The target was the LprI-like N-terminal domain of a lysozyme inhibitor protein from Lysobacter, and the binder was a nanobody, a single antibody domain that grips with three loops, CDR1 to CDR3. Every structure and every verdict on binding below was computed from predicted interfaces; nothing was measured in the laboratory.

Target sequence: MTRPSYDHCLEQTEGVTPAIQECVDTEYEYQDKRLNDAYKALLTKLPQERHDGLREQQRAWIKKRDADCDTGPEPGQGQTLEANACLVDMTAARAGELEAMLAGA

Starting nanobody: DVQLVESGGGLVQPGGSLRLSCAASGRTSDIYAMGWFRQAPGKAREFVVAISRLGSTHDAVSLEGRFTISRDNAKNTVYLQINSLRPEDTAVYYCASSVNLKSPIPEFEEQYKYWGQGTLVTVSS

Co-folded model of the target and the binder:
């Protein structure tokens, strides 16, 4: 789930593309760290025989992320912003999934 | 394109420390994350440590925190500090970088687009 500060940032942009991109970049860095922290914690907590399964899940998620957030050829400014927002949303959702796995482990 | 050049490898004694550098040039604005991998003779290349664009770090669980990465954005350079060196740390150390907002899972080497030539670290036993 993305942070309320992300929503507040977007509301203040008044649709100005560079300002929107700054909001997206900031939220992406937060969600990326969140995801990777959860992933590392899972590797530490799970027994060794479970590690390859987790890695395989992450590789599958990366393939889906890249397919779902693909701009296609020759993206316009709006398509690029949409793809970057897609990356934020997918990263936030995956971070939450990994955190839920960690809590149940 | 991005070029990565490692330096600082050499012969060191067990228990010692070493600092490796990786200087990036070219389209460095494309870089999102930078990391270090290593390959010992006869072994698969393994993840050591990585740093994101905003400075978040991730290290390999198996290396017990002896490896620290830092980044100097003004110089487009990352550093690997290796402490309490052991003979098993003998390896060629590679710098790698990812691009755009598609950040890698740090240990997945296939997500890094650009690679340096490597620098050899030898820990005498």
């Amino acid at each position: 789930m993305t942070r309320p500060s992300y929503d507040h940032c977007l509301e203040q942009t008044e649709g100005v593309t560079p300002a929107i991109q700054e909001c997206v970049d900031t939220e992406y860095e937060y969600q990326d760290k969140r995801l990777n922290d959860a992933y590392k914690a899972l590797l530490t907590k799970l027994p060794q025989e479970r590690h390859d399964g987790l890695r395989e899940q992450q590789r599958a998620w990366i393939k889906k992320r890249d397919a779902d957030c693909d701009t296609g050829p020759e993206p316009g400014q709006g398509q690029t912003l949409e793809a970057n927002a897609c990356l934020v949303d997918m990263t936030a959702a995956r971070a939450g999934e990994l955190e839920a796995m960690l809590a149940g482990a | 394109d991005v070029q990565l050049v490692e330096s600082g490898g050499g012969l060191v004694q067990p228990g010692g420390s070493l600092r490796l550098s990786c200087a990036a040039s070219g389209r460095t604005s494309d870089i999102y994350a930078m990391g270090w991998f290593r390959q010992a003779p006869g072994k698969a290349r393994e993840f050591v440590v990585a740093i994101s664009r905003l400075g978040s770090t991730h290290d390999a669980v198996s290396l017990e925190g002896r490896f620290t990465i830092s980044r100097d954005n003004a110089k487009n350079t990352v550093y690997l500090q290796i402490n309490s060196l052991r003979p098993e740390d003998t390896a060629v150390y590679y710098c790698a970088s990812s691009v755009n907002l598609k950040s890698p899972i740090p240990e997945f080497e296939e997500q890094y687009k650009y690679w340096g030539q490597g620098t050899l670290v030898t820990v005498s036993s």

Residues are numbered sequentially along each chain, not by an antibody scheme. In the starting model the nanobody lay across a helical surface of the target that mixed acids (D25, E29, D32), bases (K33, K40, R55, R59, R65) and greasier residues (Y28, Y39, I62). From CDR1, Y32 packed on Y28, E29 and D32. In CDR2, R53 formed salt bridges with D25 and E29, and D59 formed one with K40. CDR3 covered the most ground: L101 met Y28 and N84, I105 sat on Y39 and I62, E107 paired with R55, and F108 lay across R55, Q58, R59 and I62. This design was the first baseline, and each round altered the best design so far.

The first round tested Q111L. Q111, late in the binder's CDR3, packed on the target's I62. Swapped into the baseline, the substitution was predicted not to alter binding, and the baseline was kept. L111 packed on I62 just as the glutamine had, which may be why the exchange of a polar side chain for a greasy one cost and gained nothing.

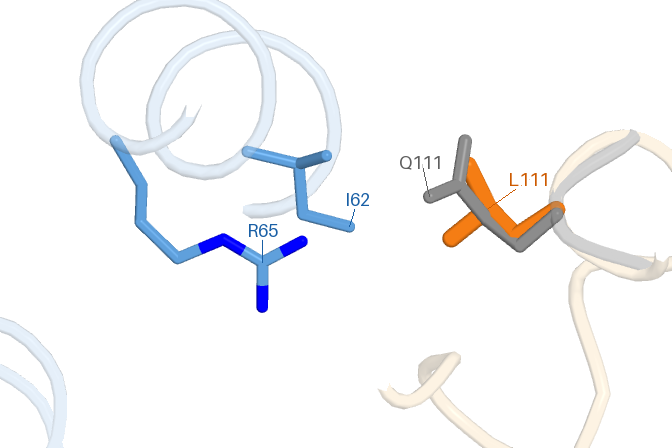
Q111L in close-up, with the old side chain gray, the new one orange and the target's I62 and R65 blue. Only one of the repeated predictions is pictured each time, with dashes for its possible hydrogen bonds; the text follows the consensus of the predictions, so the two can differ.

Next came F108W, in the middle of the binder's CDR3 patch, where F108 packed on the target's R55, Q58, R59 and I62. The variant's affinity probably sank below the baseline, which stayed in place. W108 kept all four contacts, but its neighbor E107 lost its hydrogen bond to Y39 and its salt bridge with R55 in the model. The bulkier ring may have disturbed that neighbor.

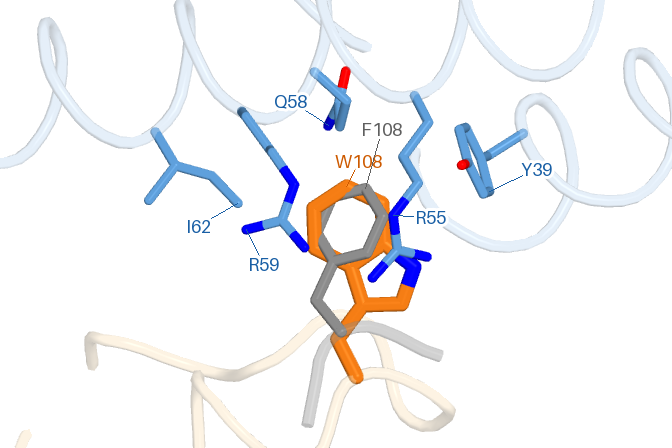
F108W beside the target's Y39, R55, Q58, R59 and I62.

The following round paired two CDR2 substitutions, R53Y/L54D. R53 held salt bridges with the target's D25 and E29, while L54 packed on E29 and hydrogen-bonded to it through its backbone. With both in place, the binder was predicted to underperform the baseline, so neither was kept. The side chain of Y53 reached the backbone of E29, but D54 only came near K33. Losing a positive charge opposite two acids is a plausible cause, though the pair was never split.

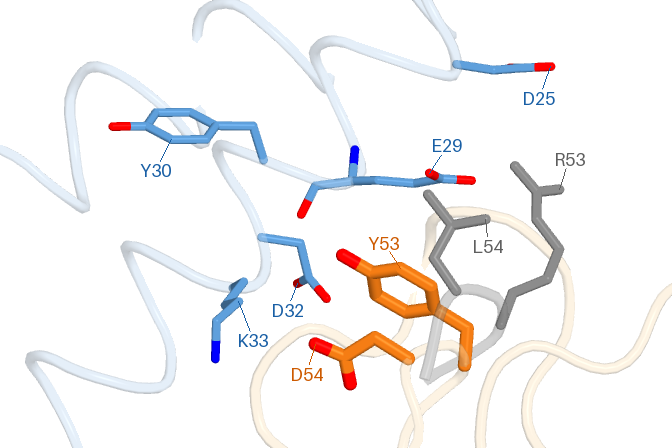
R53Y/L54D with the target's D25, E29, Y30, D32 and K33.

L101V/F108Y changed two CDR3 residues together. L101 packed on the target's Y28 and N84, with a backbone hydrogen bond to Y28, and F108 covered R55, Q58, R59 and I62. This variant was predicted to bind the target far less tightly than the baseline, which remained unchanged. The model did not settle on a trustworthy arrangement, so the new contacts cannot be read and the contacts offer no explanation.

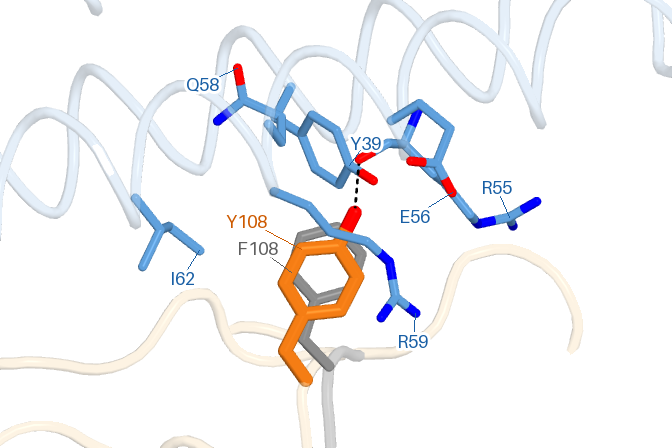
F108Y from the L101V/F108Y pair, with the target's Y39, R55, E56, Q58, R59 and I62.

L101Y/F108Y put a tyrosine at both of those positions, replacing the same leucine and phenylalanine contacts. It was likely a poorer binder than the baseline, and it was set aside. On paper the contacts grew: Y101 hydrogen-bonded to Q21 and D25 and packed on D25, Y28, N84 and L87, while Y108 kept its packing and added hydrogen bonds to Y39 and the backbone of R55. K102 lost its packing on D66, but the contacts as a whole do not account for the decline.

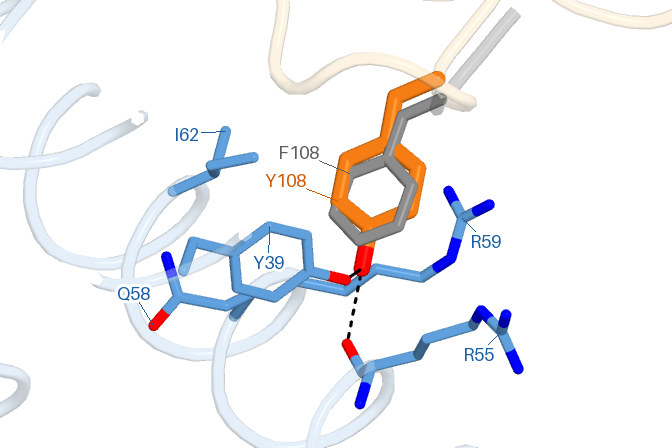
F108Y from the L101Y/F108Y pair, with the target's Y39, R55, Q58, R59 and I62.

H58Y/S103G joined a CDR2 substitution to a CDR3 one. H58 packed on the target's N36; S103 hydrogen-bonded to Y28 and R65 through its backbone and to D32 through its side chain. The pair was evaluated for its effect on binding, and the predicted call was favorable, so both substitutions entered the baseline. Y58 packed on K33 as well as N36, and G103 kept the two backbone bonds but gave up the one to D32. The larger aromatic ring at 58 may have helped, though the two effects were not separated.

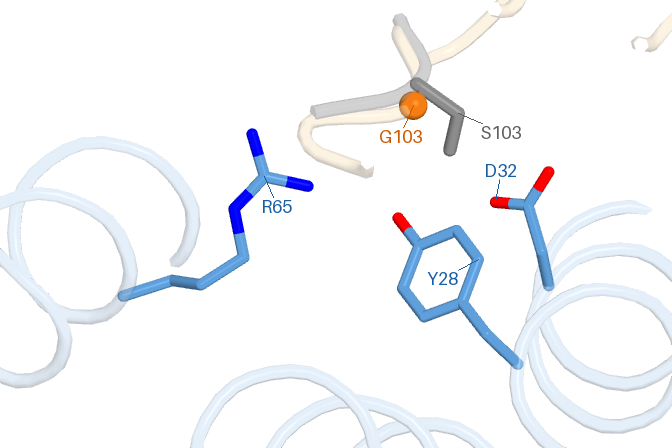
S103G from the H58Y/S103G pair, near the target's Y28, D32 and R65.

E107Q removed a negative charge from CDR3. E107 hydrogen-bonded to the target's Y39, packed on it, and formed a salt bridge with R55. Introduced into the baseline, the substitution was predicted to impair binding, and E107 was retained. Q107 still packed on Y39 and found a hydrogen bond to N36, but the salt bridge was gone. Glutamine is nearly the same size as glutamate, so the missing charge is the likeliest reason.

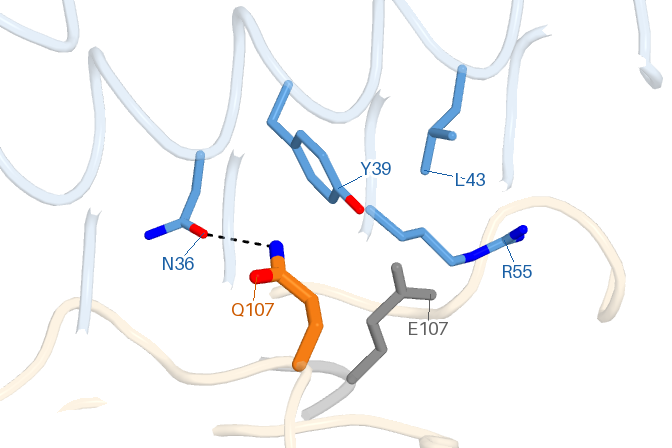
E107Q among the target's N36, Y39, L43 and R55.

S52N/K113D came next. S52, in CDR2, hydrogen-bonded to the target's E29, while K113, near the end of CDR3, had no steady contact. The variant's affinity probably rose above the baseline, and the pair was carried forward. Neither new residue explains this directly: N52 merely came near D32, and D113 touched nothing steadily. The gains appeared at their neighbors, where R53 formed a salt bridge with E29, L54 packed on K33 and Y58 hydrogen-bonded to D37. Which substitution mattered stayed unknown.

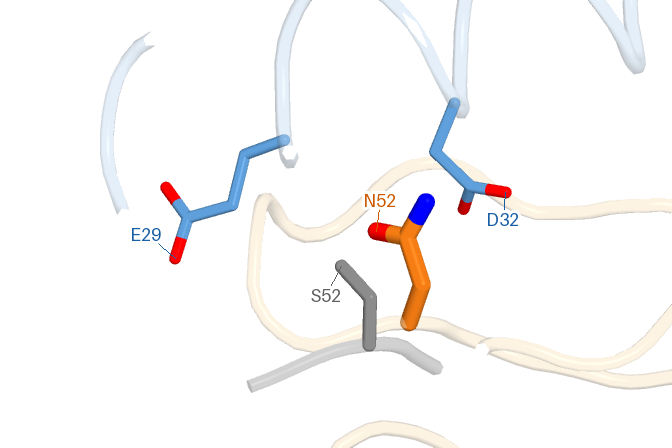
S52N from the S52N/K113D pair, near the target's E29 and D32.

P104S altered a CDR3 proline that did little more than approach the target's N36. With serine in place, the binder was predicted to underperform the baseline, and the proline stayed. S104 made hydrogen bonds to Y28, D32 and R65, yet in CDR2 L54 and S56 lost their packing on K33, and Y58 lost its bond to D37. The new polar contacts apparently did not repay those losses.

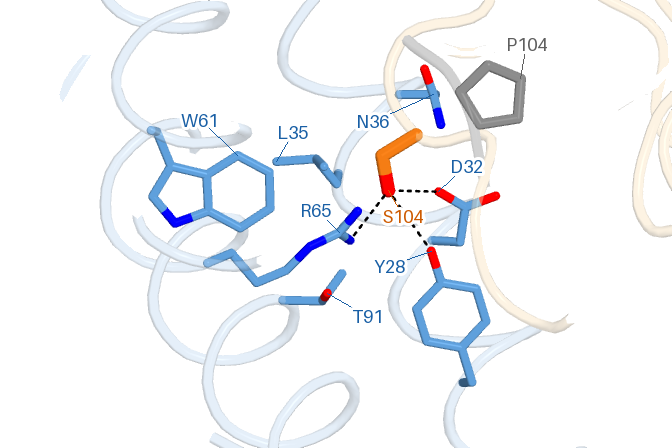
P104S with the target's Y28, D32, L35, N36, W61, R65 and T91.

K102D reversed a charge in CDR3, where K102 packed on the target's L87. The variant was predicted to bind the target far less tightly than the baseline, which was left alone. D102 lost the contact with L87 and kept only a backbone hydrogen bond to R65. The target's D66, which K102 had touched in the starting model, lies in this area, so a second acid there may have been unwelcome.

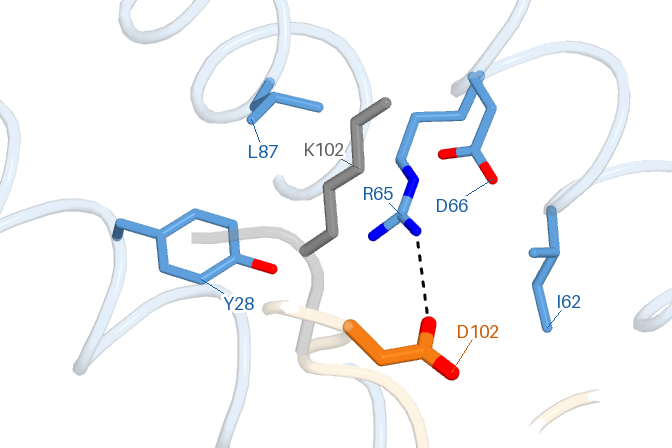
K102D with the target's Y28, I62, R65, D66 and L87.

K102T tried an uncharged residue at the same place, again giving up the packing on L87. It was likely a much poorer binder than the baseline, and lysine was kept. T102 only came close to R65. P104 and I105 picked up contacts elsewhere, while CDR2 lost some with K33 and D37. Threonine, like aspartate, lacks lysine's long, positively charged side chain, which is the simplest reading of both results.

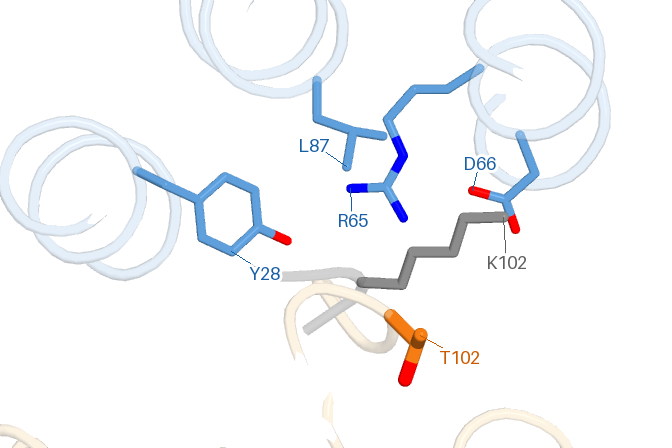
K102T with the target's Y28, R65, D66 and L87.

N52S/D59S changed two CDR2 positions. N52 only approached the target's D32, whereas D59 held a salt bridge with K40. The pair was evaluated for its effect on binding, and the predicted call was unfavorable, so the baseline stood. S52 had no steady contact and S59 hardly met K40, although the binder's E64 formed a salt bridge with that lysine instead. Loss of the charge at 59 probably contributed, but the pair leaves this unproven.

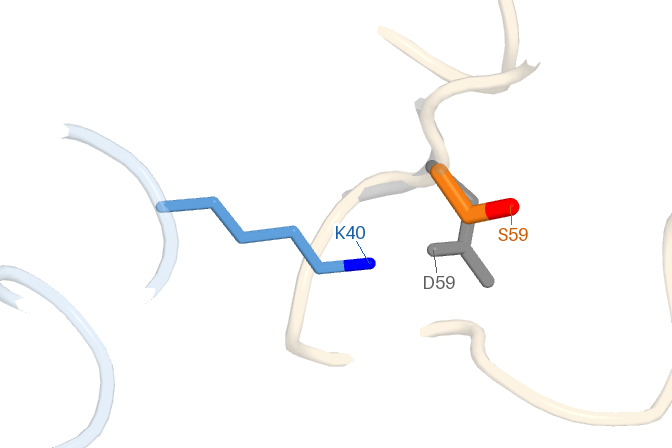
D59S from the N52S/D59S pair, beside the target's K40.

N52A changed position 52 alone, again starting from an asparagine that merely neared the target's D32. Swapped into the baseline, it was predicted to boost binding, and alanine was carried forward. A52 packed on E29, and both R53 and L54 made backbone hydrogen bonds to E29, with L54 also packing on T26. R53 lost its salt bridge with E29. The small side chain may suit this spot because it brings no polar group that needs a partner.

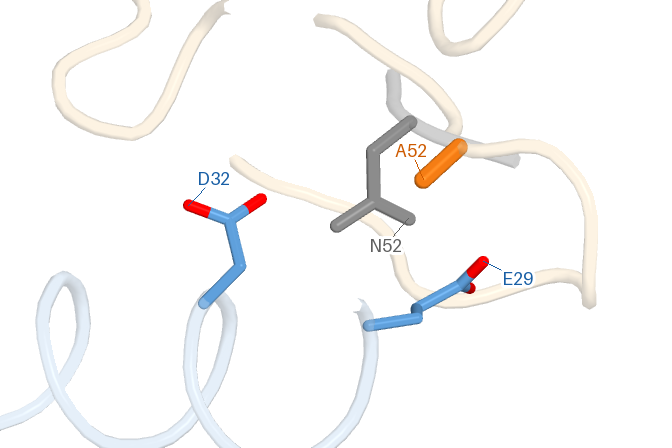
N52A near the target's E29 and D32.

L54I/G103D combined CDR2 and CDR3. L54 packed on the target's T26 and E29 and made a backbone hydrogen bond to E29; G103 sat close to Y28, D32, N36 and R65 without firm contact. The variant's affinity probably sank far below the baseline, and neither substitution was kept. I54 packed on E29 and K33 but lost T26 and the backbone bond, while D103 still made no firm contact. An added negative charge near D32 may have hurt, but the blame cannot be divided.

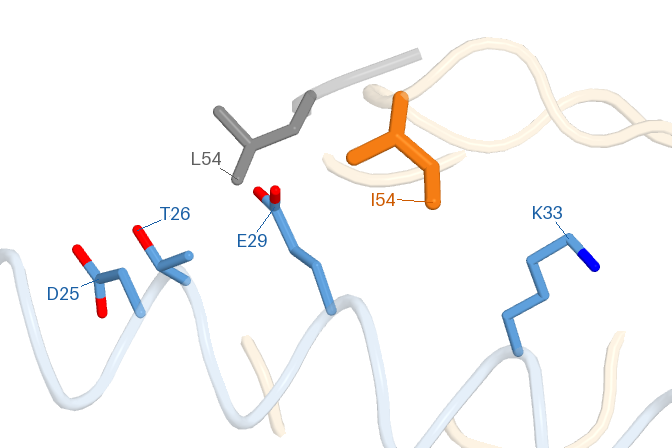
L54I from the L54I/G103D pair, with the target's D25, T26, E29 and K33.

L101I/I105N altered two greasy CDR3 residues. L101 packed on the target's Y28, N84 and L87, with a backbone hydrogen bond to Y28, and I105 packed on Y39, Q58 and I62. With both in place, the binder was predicted to underperform the baseline, which was retained. I101 reproduced every contact of L101, whereas N105 exchanged its packing for a hydrogen bond to N36. That points toward the polar residue at 105, without proving it.

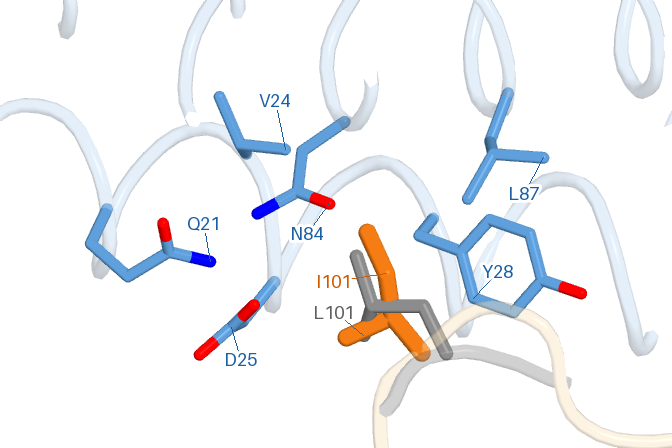
L101I from the L101I/I105N pair, with the target's Q21, V24, D25, Y28, N84 and L87.

Y32K turned to CDR1, where Y32 packed on the target's Y28 and D32 and hydrogen-bonded to D32. The variant was predicted to bind the target less tightly than the baseline, so the tyrosine remained. K32 formed a salt bridge with D25, and R53 formed one with E22, but the contacts with Y28 and D32 were gone. Here a new charge pair seems not to have replaced what the aromatic ring supplied.

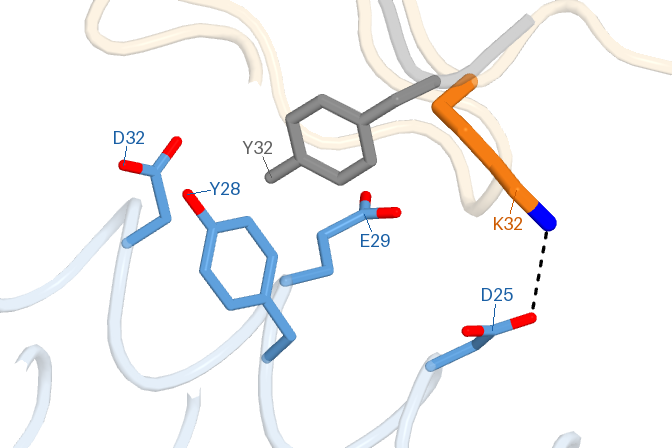
Y32K with the target's D25, Y28, E29 and D32.

F108Q placed a polar, non-aromatic side chain where F108 packed on the target's R55, Q58, R59 and I62. It was likely a far poorer binder than the baseline, and phenylalanine was kept. Q108 hydrogen-bonded to R59 and packed on it, but no longer touched the other three. The loss of broad, greasy coverage is the probable reason.

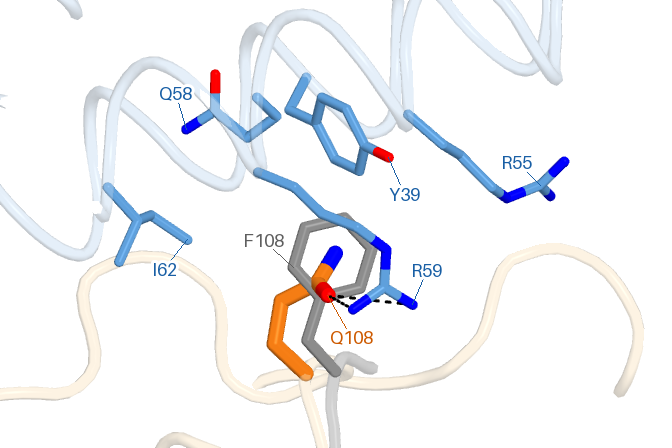
F108Q with the target's Y39, R55, Q58, R59 and I62.

L54S tested position 54 alone, replacing a leucine that packed on the target's T26 and E29 and made a backbone hydrogen bond to E29. It was evaluated for its effect on binding, and the predicted call was unfavorable; leucine stayed. S54 packed only on E29, and A52, R53 and G55 all lost contacts with that same glutamate. Serine's smaller, polar side chain probably anchored this stretch of CDR2 less well.

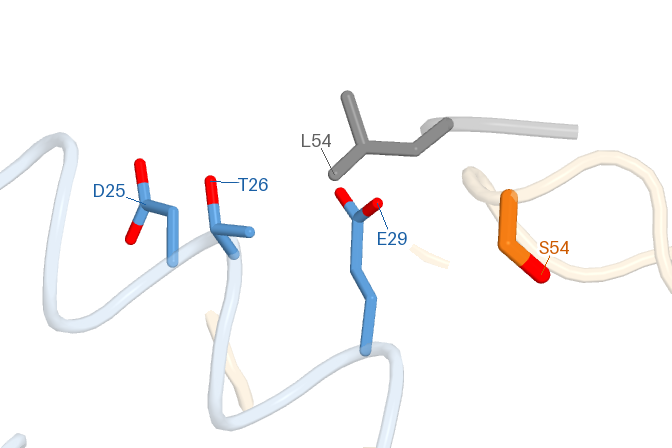
L54S with the target's D25, T26 and E29.

G55E/F108T spanned CDR2 and CDR3. G55 made a backbone hydrogen bond to the target's E29, and F108 had its usual four partners. Swapped into the baseline, the pair was predicted to impair binding severely, and the baseline was unchanged. E55 kept the backbone bond, but T108 packed only on I62. The shrunken contact at 108 is a likely contributor, though E55 also set an acid near E29 and the two were not tested apart.

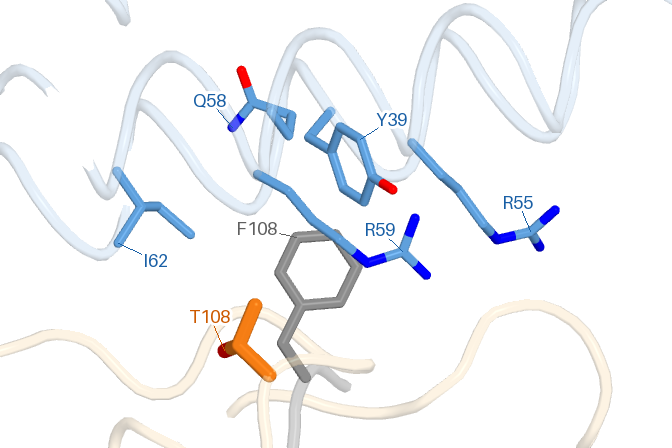
F108T from the G55E/F108T pair, with the target's Y39, R55, Q58, R59 and I62.

The best design overall was the baseline left by N52A. It differed from the start by S52A, H58Y, S103G and K113D, and was predicted to bind far better than the start, with a confidently modelled interface.

Best nanobody: DVQLVESGGGLVQPGGSLRLSCAASGRTSDIYAMGWFRQAPGKAREFVVAIARLGSTYDAVSLEGRFTISRDNAKNTVYLQINSLRPEDTAVYYCASSVNLKGPIPEFEEQYDYWGQGTLVTVSS

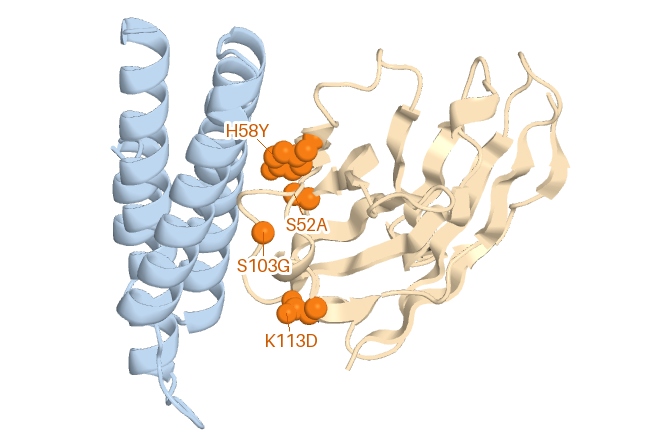
The whole complex, with the target pale blue, the nanobody pale orange and the side chains that differ from the start shown as orange spheres.

Taken together, the predictions favor a binder that lays a greasy, aromatic CDR3 across the target's helices and matches charges around it. Position 108 is the clearest anchor. It wants phenylalanine against R55, Q58, R59 and I62: tryptophan and glutamine each did worse alone, and tyrosine and threonine did worse in pairs. Leucine at 101 and isoleucine at 105 are also favored, with more doubt, since they were changed only alongside other residues. Proline at 104 did better than a serine that made more hydrogen bonds.

Charge needs to be placed with care. Glutamate at 107 suits R55, and losing its charge alone was costly. Lysine at 102 is strongly favored over aspartate or threonine, even though its own contacts were modest. Arginine at 53 facing D25 and E29, and aspartate at 59 facing K40, look sensible, but were tested only in pairs.

In CDR1, tyrosine at 32 is favored over lysine. In CDR2, leucine at 54 is favored over serine, alanine at 52 over asparagine, and tyrosine at 58 is promising. Glycine at 103 and aspartate at 113 also belong to the best design, their separate value unknown. Position 111 tolerates glutamine or leucine.

What to avoid is shrinking or polarizing the residue at 108, removing the charges at 102 or 107, and, more tentatively, adding acids at 55 or 103 near the target's own acids. Nor should hydrogen bonds be counted as progress in themselves: several variants gained them and were still predicted to bind less well.